User: How can an antibody grip a surface where acidic side chains cluster beside exposed hydrophobic groups and lysines? That is the problem posed by YazB, an HTH-type transcriptional regulator from Bacillales.

Target: MEKFDLAPRIRAFRKLKGYTQTELAEKMGVSVSIIGAIERGTRHADAKTLNRIAEVLGLDPDEIGTPGSARKEWNS

Starting Fv: VH: QVQLQQSGAELVKPGASVKLSCKASGYTFTSRSMNWVRQRPEQGLEWIGWIYPRSGSTQYNEKFKGKATLTTDTSSSTAYMQLSRLTSEDSAVYFCARNSFPGGLAYWGQGTLVTVSA VL: DIVMTQSPATLSVTPGDRVSLSCRASQSIRIAVHWYQQKSHESPRLLIKYAKMLASGIPSRFSGSGSGSDFTLSINSVEPEDVGVYYCQNDFTKLRTFGAGTKLELK

Expert: It has to make up for the water stripped from charged groups while covering the nonpolar ones. Every structure and outcome here is a model's prediction, not an experimental result. H: and L: mark the antibody's heavy and light chains, each numbered sequentially; unprefixed residues are the target's.

User: Is predicted binding lost with S to F at position H:33 and Y to R at position H:107?

Expert: Yes, predicted binding declines. H:S33 hydrogen-bonds to D62 through its backbone, and H:Y107 only grazes E73. The variant cannot be placed reliably, so its contacts offer no explanation. The starting design stays the baseline.

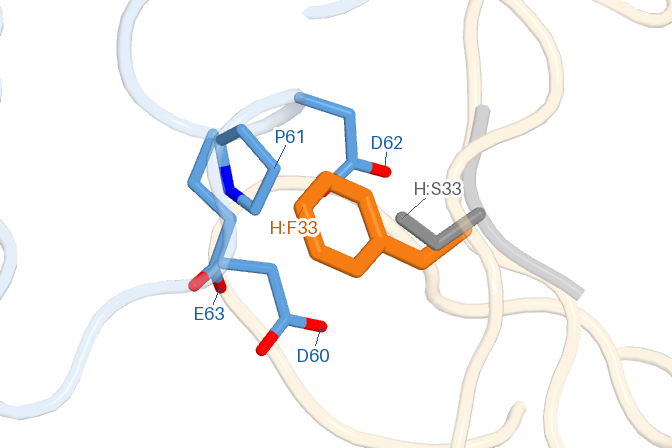
S to F at position H:33, overlaid on the earlier pose near D60 and D62, with the old side chain gray, the new orange and target residues blue. Here and below, any dashes link polar atoms that lie close in one sampled model; the text follows the consensus of the predictions, so the two can differ.

User: With I to L at position L:31 and D to R at position L:91, is the design expected to bind less or more avidly?

Expert: More avidly, by prediction, and it becomes the baseline. L:R91 keeps the backbone hydrogen bond to K17 and adds salt bridges to D60 and E63, plus a bond to the G58 backbone. That charge pairing probably outweighs its closeness to positive K17 and the looser contact of L:L31 with L16, though neither substitution is isolated.

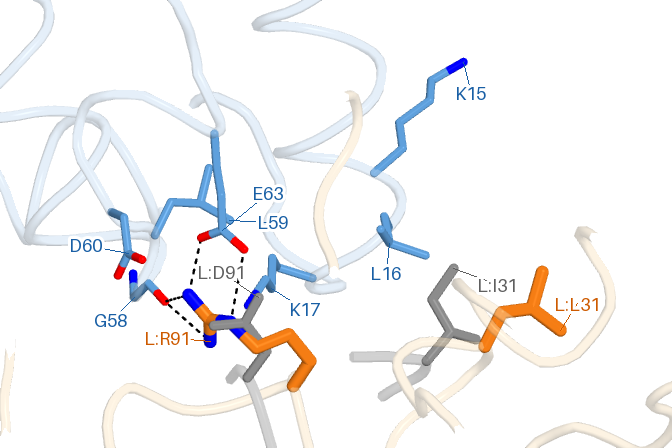
D to R at position L:91 and I to L at position L:31, near L16, K17, D60 and E63.

User: What is the predicted consequence of R to F at position H:54, N to Q at position H:99 and F to L at position L:92?

Expert: Improvement. All three carry forward. L:L92 rests against Y19, where phenylalanine lay against K17. H:Q99 keeps the hydrogen bond to D60 but drops the one to D62, and H:54 skims T66 either way. H:F101 and H:P102 gain contact with F13 and L16, so better nonpolar packing may contribute.

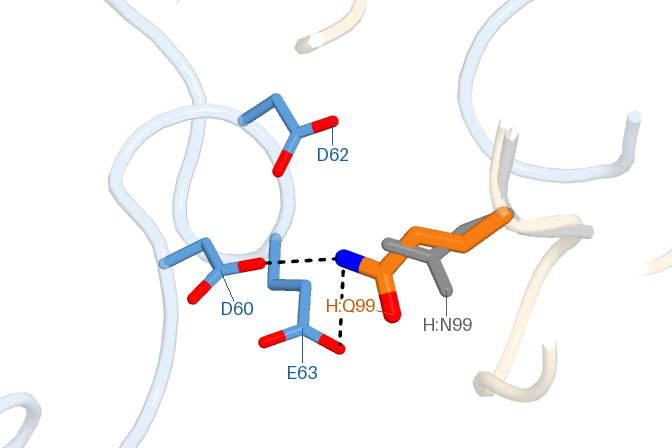
N to Q at position H:99 near D60, D62 and E63, with the old binder overlaid on the new pose.

User: What is expected from R to Y at position H:32, G to I at position H:103 and K to Y at position L:94?

Expert: Binding is likely much impaired relative to the baseline. No reliable pose emerges. The substitutions remove H:R32, which lies against D62, and L:K94, which pairs with E55, while adding bulk near E63. Lost charge or crowding could be responsible.

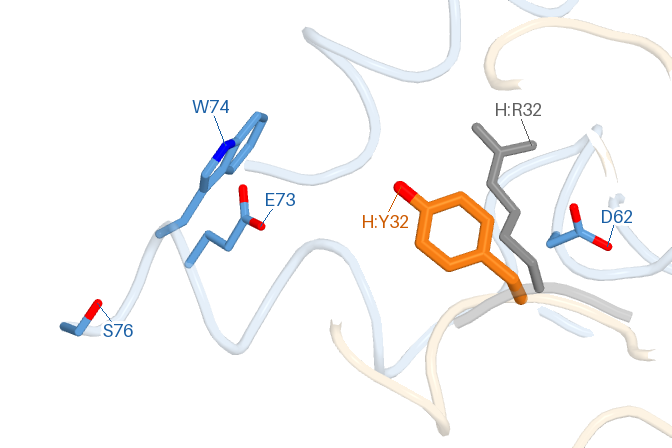
R to Y at position H:32, near D62, E73 and S76.

User: Is binding lost with R to K at position H:32, P to A at position H:102 and R to P at position L:30?

Expert: No, it is predicted to be preserved, and the baseline stays. H:A102 gives up F13 and L16, L:P30 loses the E23 salt bridge but lies against K17 and G18, and H:K32 only brushes D62. New contacts between H:F101 and R9 may compensate.

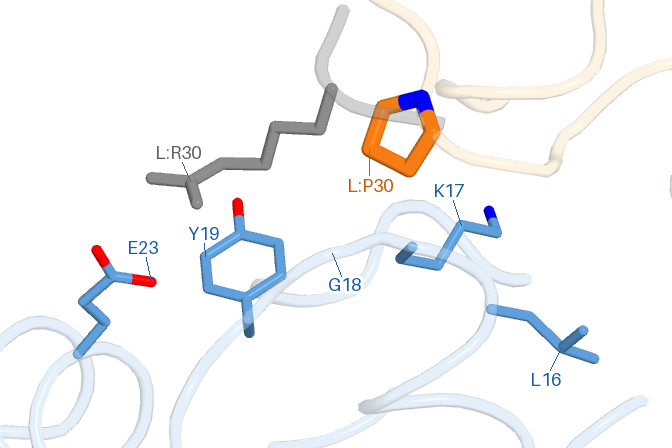
R to P at position L:30, near K17, G18 and E23.

User: Would S to Q at position H:31, S to K at position H:33 and G to D at position H:103 make it bind less or more avidly?

Expert: Far less avidly, the prediction says. In the baseline, H:S31 hydrogen-bonds to E73 and the H:S33 backbone to D62. An aspartate at H:103 might repel nearby E63, but without a dependable pose that is conjecture.

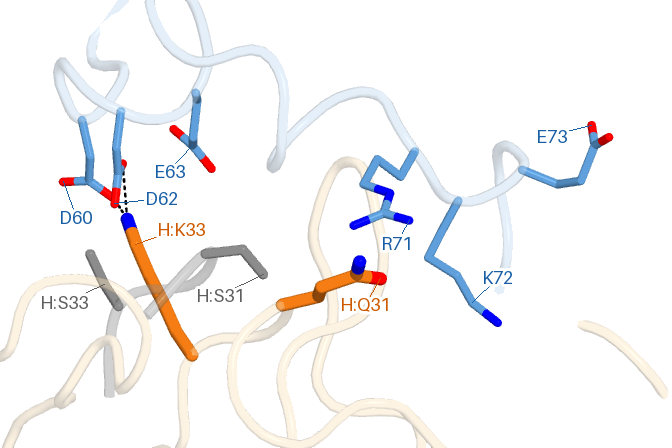
S to K at position H:33 and S to Q at position H:31, near D62, E63 and E73.

User: Give me a verdict on the predicted effect of S to A at position H:33 and S to R at position L:56.

Expert: Improvement. This is the new baseline. H:A33 keeps the bond to D62, which uses the backbone and needs no hydroxyl. L:R56 reaches N75 in the target's tail, where serine had no lasting contact. Either substitution could supply the gain.

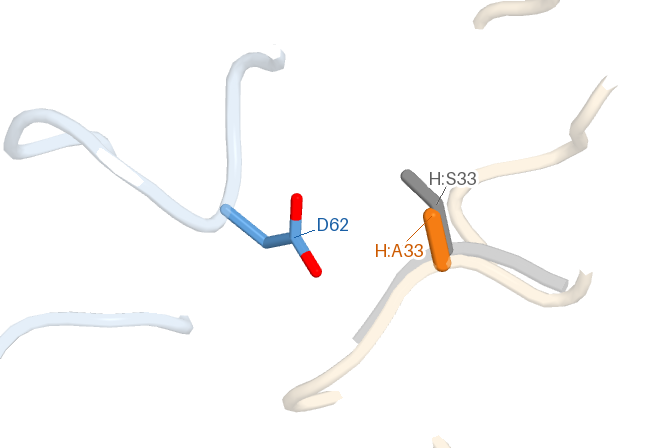
S to A at position H:33, beside D62.

User: What is the expected outcome of R to K at position H:32 and W to K at position H:50?

Expert: Likely impaired relative to the baseline. H:W50 hydrogen-bonds to D60 and covers P61; lysine forms salt bridges with D60 and D62 but leaves P61. H:K32 shifts from S76 to W74. Since lysine at H:32 is tolerated in an earlier design, suspicion falls on losing the broad tryptophan ring.

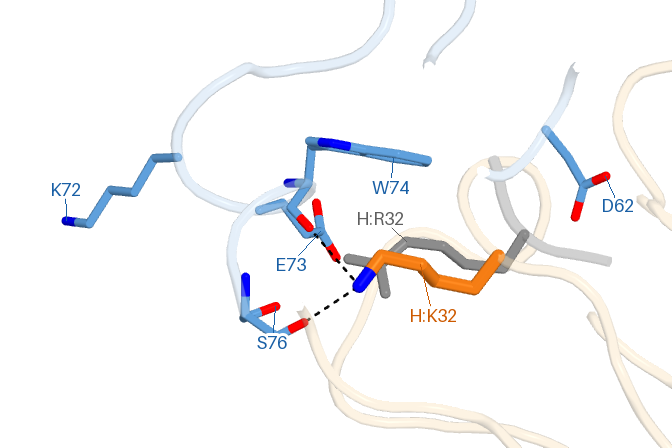
R to K at position H:32, near K72, W74 and S76.

User: Is binding lost with F to G at position H:54, L to I at position L:31 and R to Y at position L:91?

Expert: Yes, predicted binding declines sharply. L:Y91 lies against K17 but cannot replace the salt bridges to D60 and E63, plausibly the main cost. L:I31 also loses a backbone bond with K17, while H:G54 gives up only a faint touch on P67.

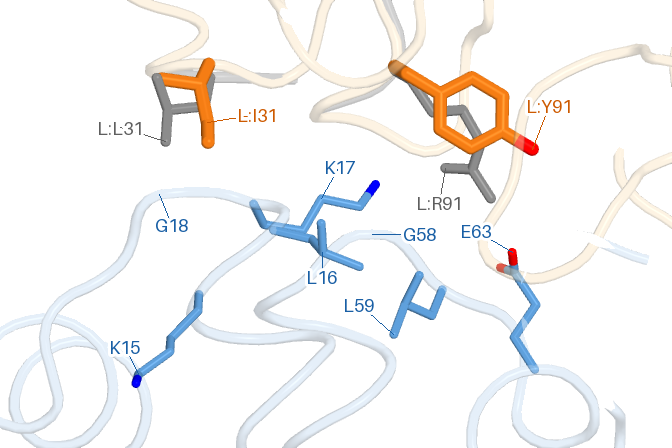
R to Y at position L:91 and L to I at position L:31, near L16, K17 and E63.

User: Does it bind less or more avidly with Y to T at position H:107, Y to T at position L:50 and R to K at position L:96?

Expert: Much less avidly, as modelled. The L:Y50 ring covers L16 and K17, whereas the short threonine hardly reaches L16. L:K96 retains the D60 salt bridge, and H:T107 loses only glancing contacts with the tail, so lost packing at L:50 is the likeliest cause.

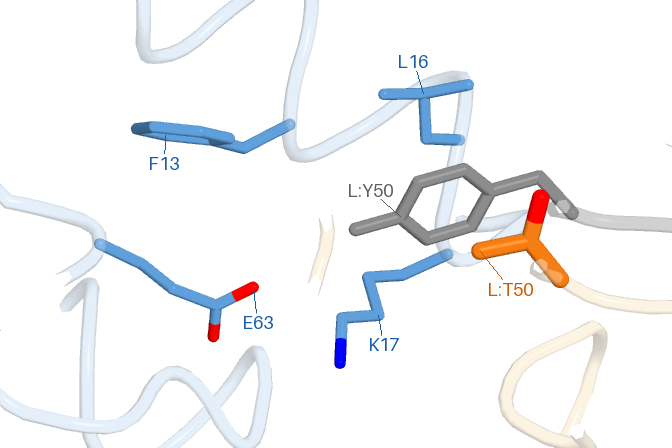
Y to T at position L:50, near F13, L16 and K17.

User: Sum up the predicted effect of W to N at position H:50, K to T at position L:49 and Y to M at position L:50.

Expert: Decline, and a large one. H:N50 still hydrogen-bonds to D60 but no longer covers D60 and P61. L:T49 loses the bond to N75, while L:M50 maintains contact with L16 and K17. This again suggests that a polar contact cannot replace the tryptophan's surface.

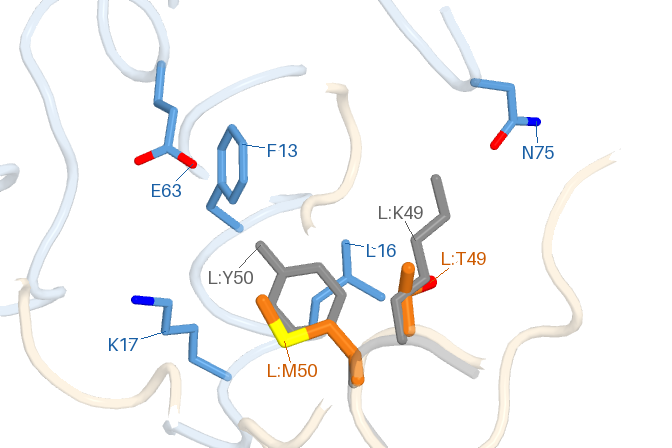
Y to M at position L:50 and K to T at position L:49, near L16, K17 and N75.

User: What should I expect from R to G at position L:30 and T to G at position L:93?

Expert: Predicted binding is comparable to the baseline, which is kept. L:G30 surrenders the E23 salt bridge and the packing against G18 and Y19, and L:G93 just brushes G58. Together with the proline design, this suggests that L:R30 is dispensable, perhaps because an exposed salt bridge gains little over hydration.

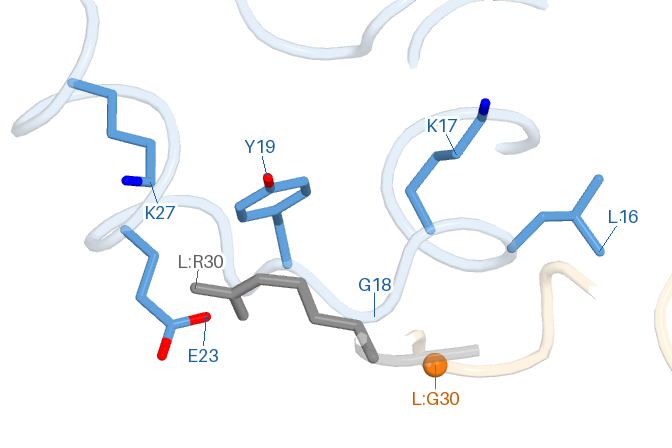
R to G at position L:30, near G18, Y19 and E23.

User: Is binding lost with P to M at position H:102, R to H at position L:91 and L to W at position L:92?

Expert: Yes, computed binding falls steeply. H:M102 still meets F13 and L16, trading W74 for A12, and L:W92 still meets Y19. Histidine at L:91, shorter and mostly neutral, loses the links to G58, D60 and E63, which probably explains much of the drop.

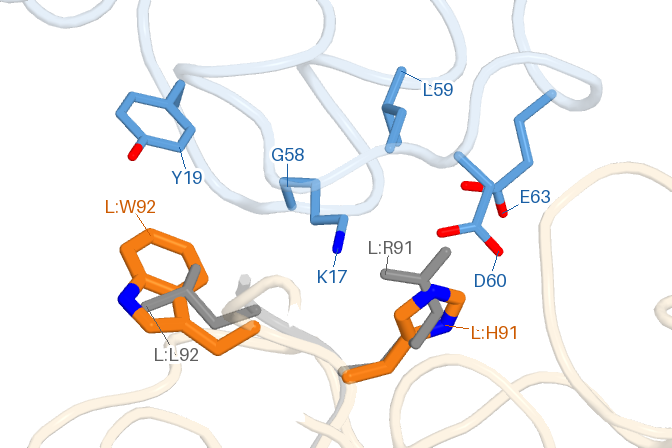
R to H at position L:91 and L to W at position L:92, near Y19, D60 and E63.

User: With R to D at position L:91 and L to Y at position L:92, does it bind less or more avidly?

Expert: Less avidly, by prediction. L:D91 keeps only the backbone bond to K17 and returns a negative charge to an acidic neighbourhood. L:Y92 adds a hydrogen bond to Y19, which may soften the loss of the salt bridges.

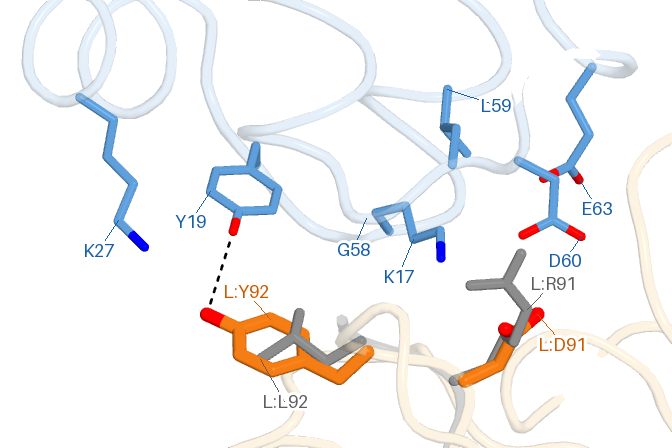
R to D at position L:91 and L to Y at position L:92, near K17, Y19, D60 and E63.

User: Briefly, what is predicted for R to I at position H:32, I to E at position L:29 and L to N at position L:31?

Expert: A large decline. H:I32 cannot make arginine's hydrogen bonds to S76. L:N31 loses the backbone pairing with K17 and the packing against G18, and L:E29 loses a marginal touch on K17. The light-chain loop may be shifting, but the three effects cannot be separated.

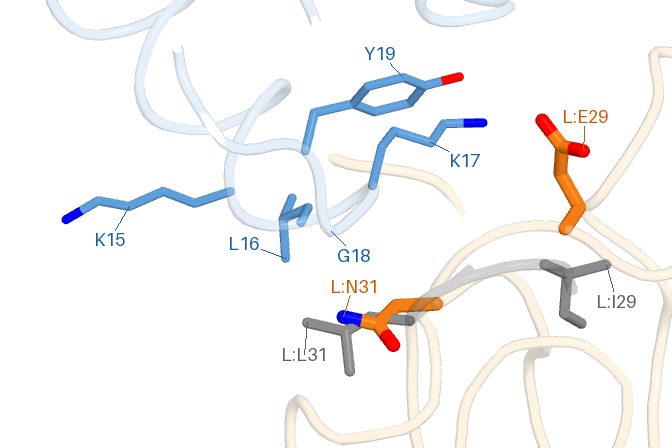
L to N at position L:31 and I to E at position L:29, near L16, K17 and G18.

User: What is the expected outcome of L to N at position L:31, Y to L at position L:50 and R to L at position L:96?

Expert: Likely severely impaired relative to the baseline. The replaced residues hold the stretch from L16 to G18 and form a salt bridge with D60. Disturbing both patches may be too much, although there is no trustworthy pose to show it.

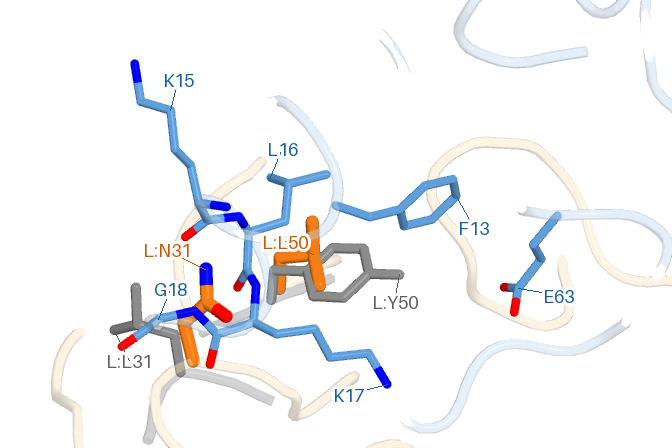
L to N at position L:31 and Y to L at position L:50, overlaid on the earlier pose near L16, K17 and G18.

User: Which design is best overall?

Expert: The one carrying H:A33, H:F54, H:Q99, L:L31, L:R56, L:R91 and L:L92. It is predicted to bind far better than the start, with a confidently modelled interface.

Final Fv: VH: QVQLQQSGAELVKPGASVKLSCKASGYTFTSRAMNWVRQRPEQGLEWIGWIYPFSGSTQYNEKFKGKATLTTDTSSSTAYMQLSRLTSEDSAVYFCARQSFPGGLAYWGQGTLVTVSA VL: DIVMTQSPATLSVTPGDRVSLSCRASQSIRLAVHWYQQKSHESPRLLIKYAKMLARGIPSRFSGSGSGSDFTLSINSVEPEDVGVYYCQNRLTKLRTFGAGTKLELK

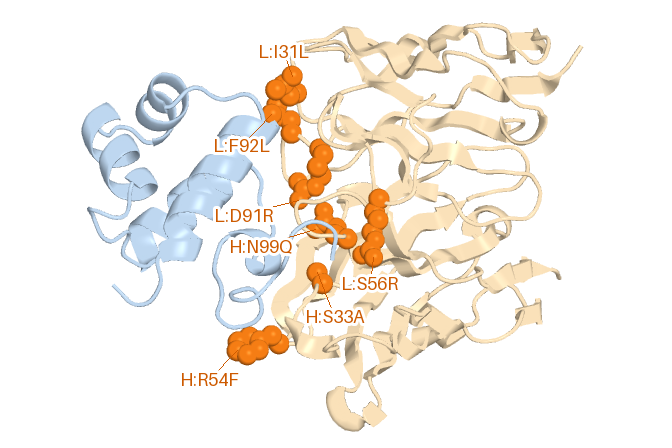
The whole final complex, with the target pale blue, the binder pale orange and side chains that differ from the start as orange spheres.

User: So what does this target want from a binder?

Expert: The predictions favor long, positive side chains facing D60 and E63, especially arginine at L:91, supported by L:R96 and hydrogen bonds from H:Q99. They also favor broad rings: tryptophan at H:50 over D60 and P61, and tyrosine at L:50 over L16 and K17. H:F101 and H:P102 cover F13 and W74, leucines at L:31 and L:92 fit against G18 and Y19, and H:R32, L:K49 and L:R56 engage the tail.

They disfavor neutral or acidic residues at L:91, losing either ring at position 50, asparagine at L:31, and larger residues at H:33 or H:103, while L:30 appears tolerant. Because the substitutions come in groups, each of these preferences is an inference.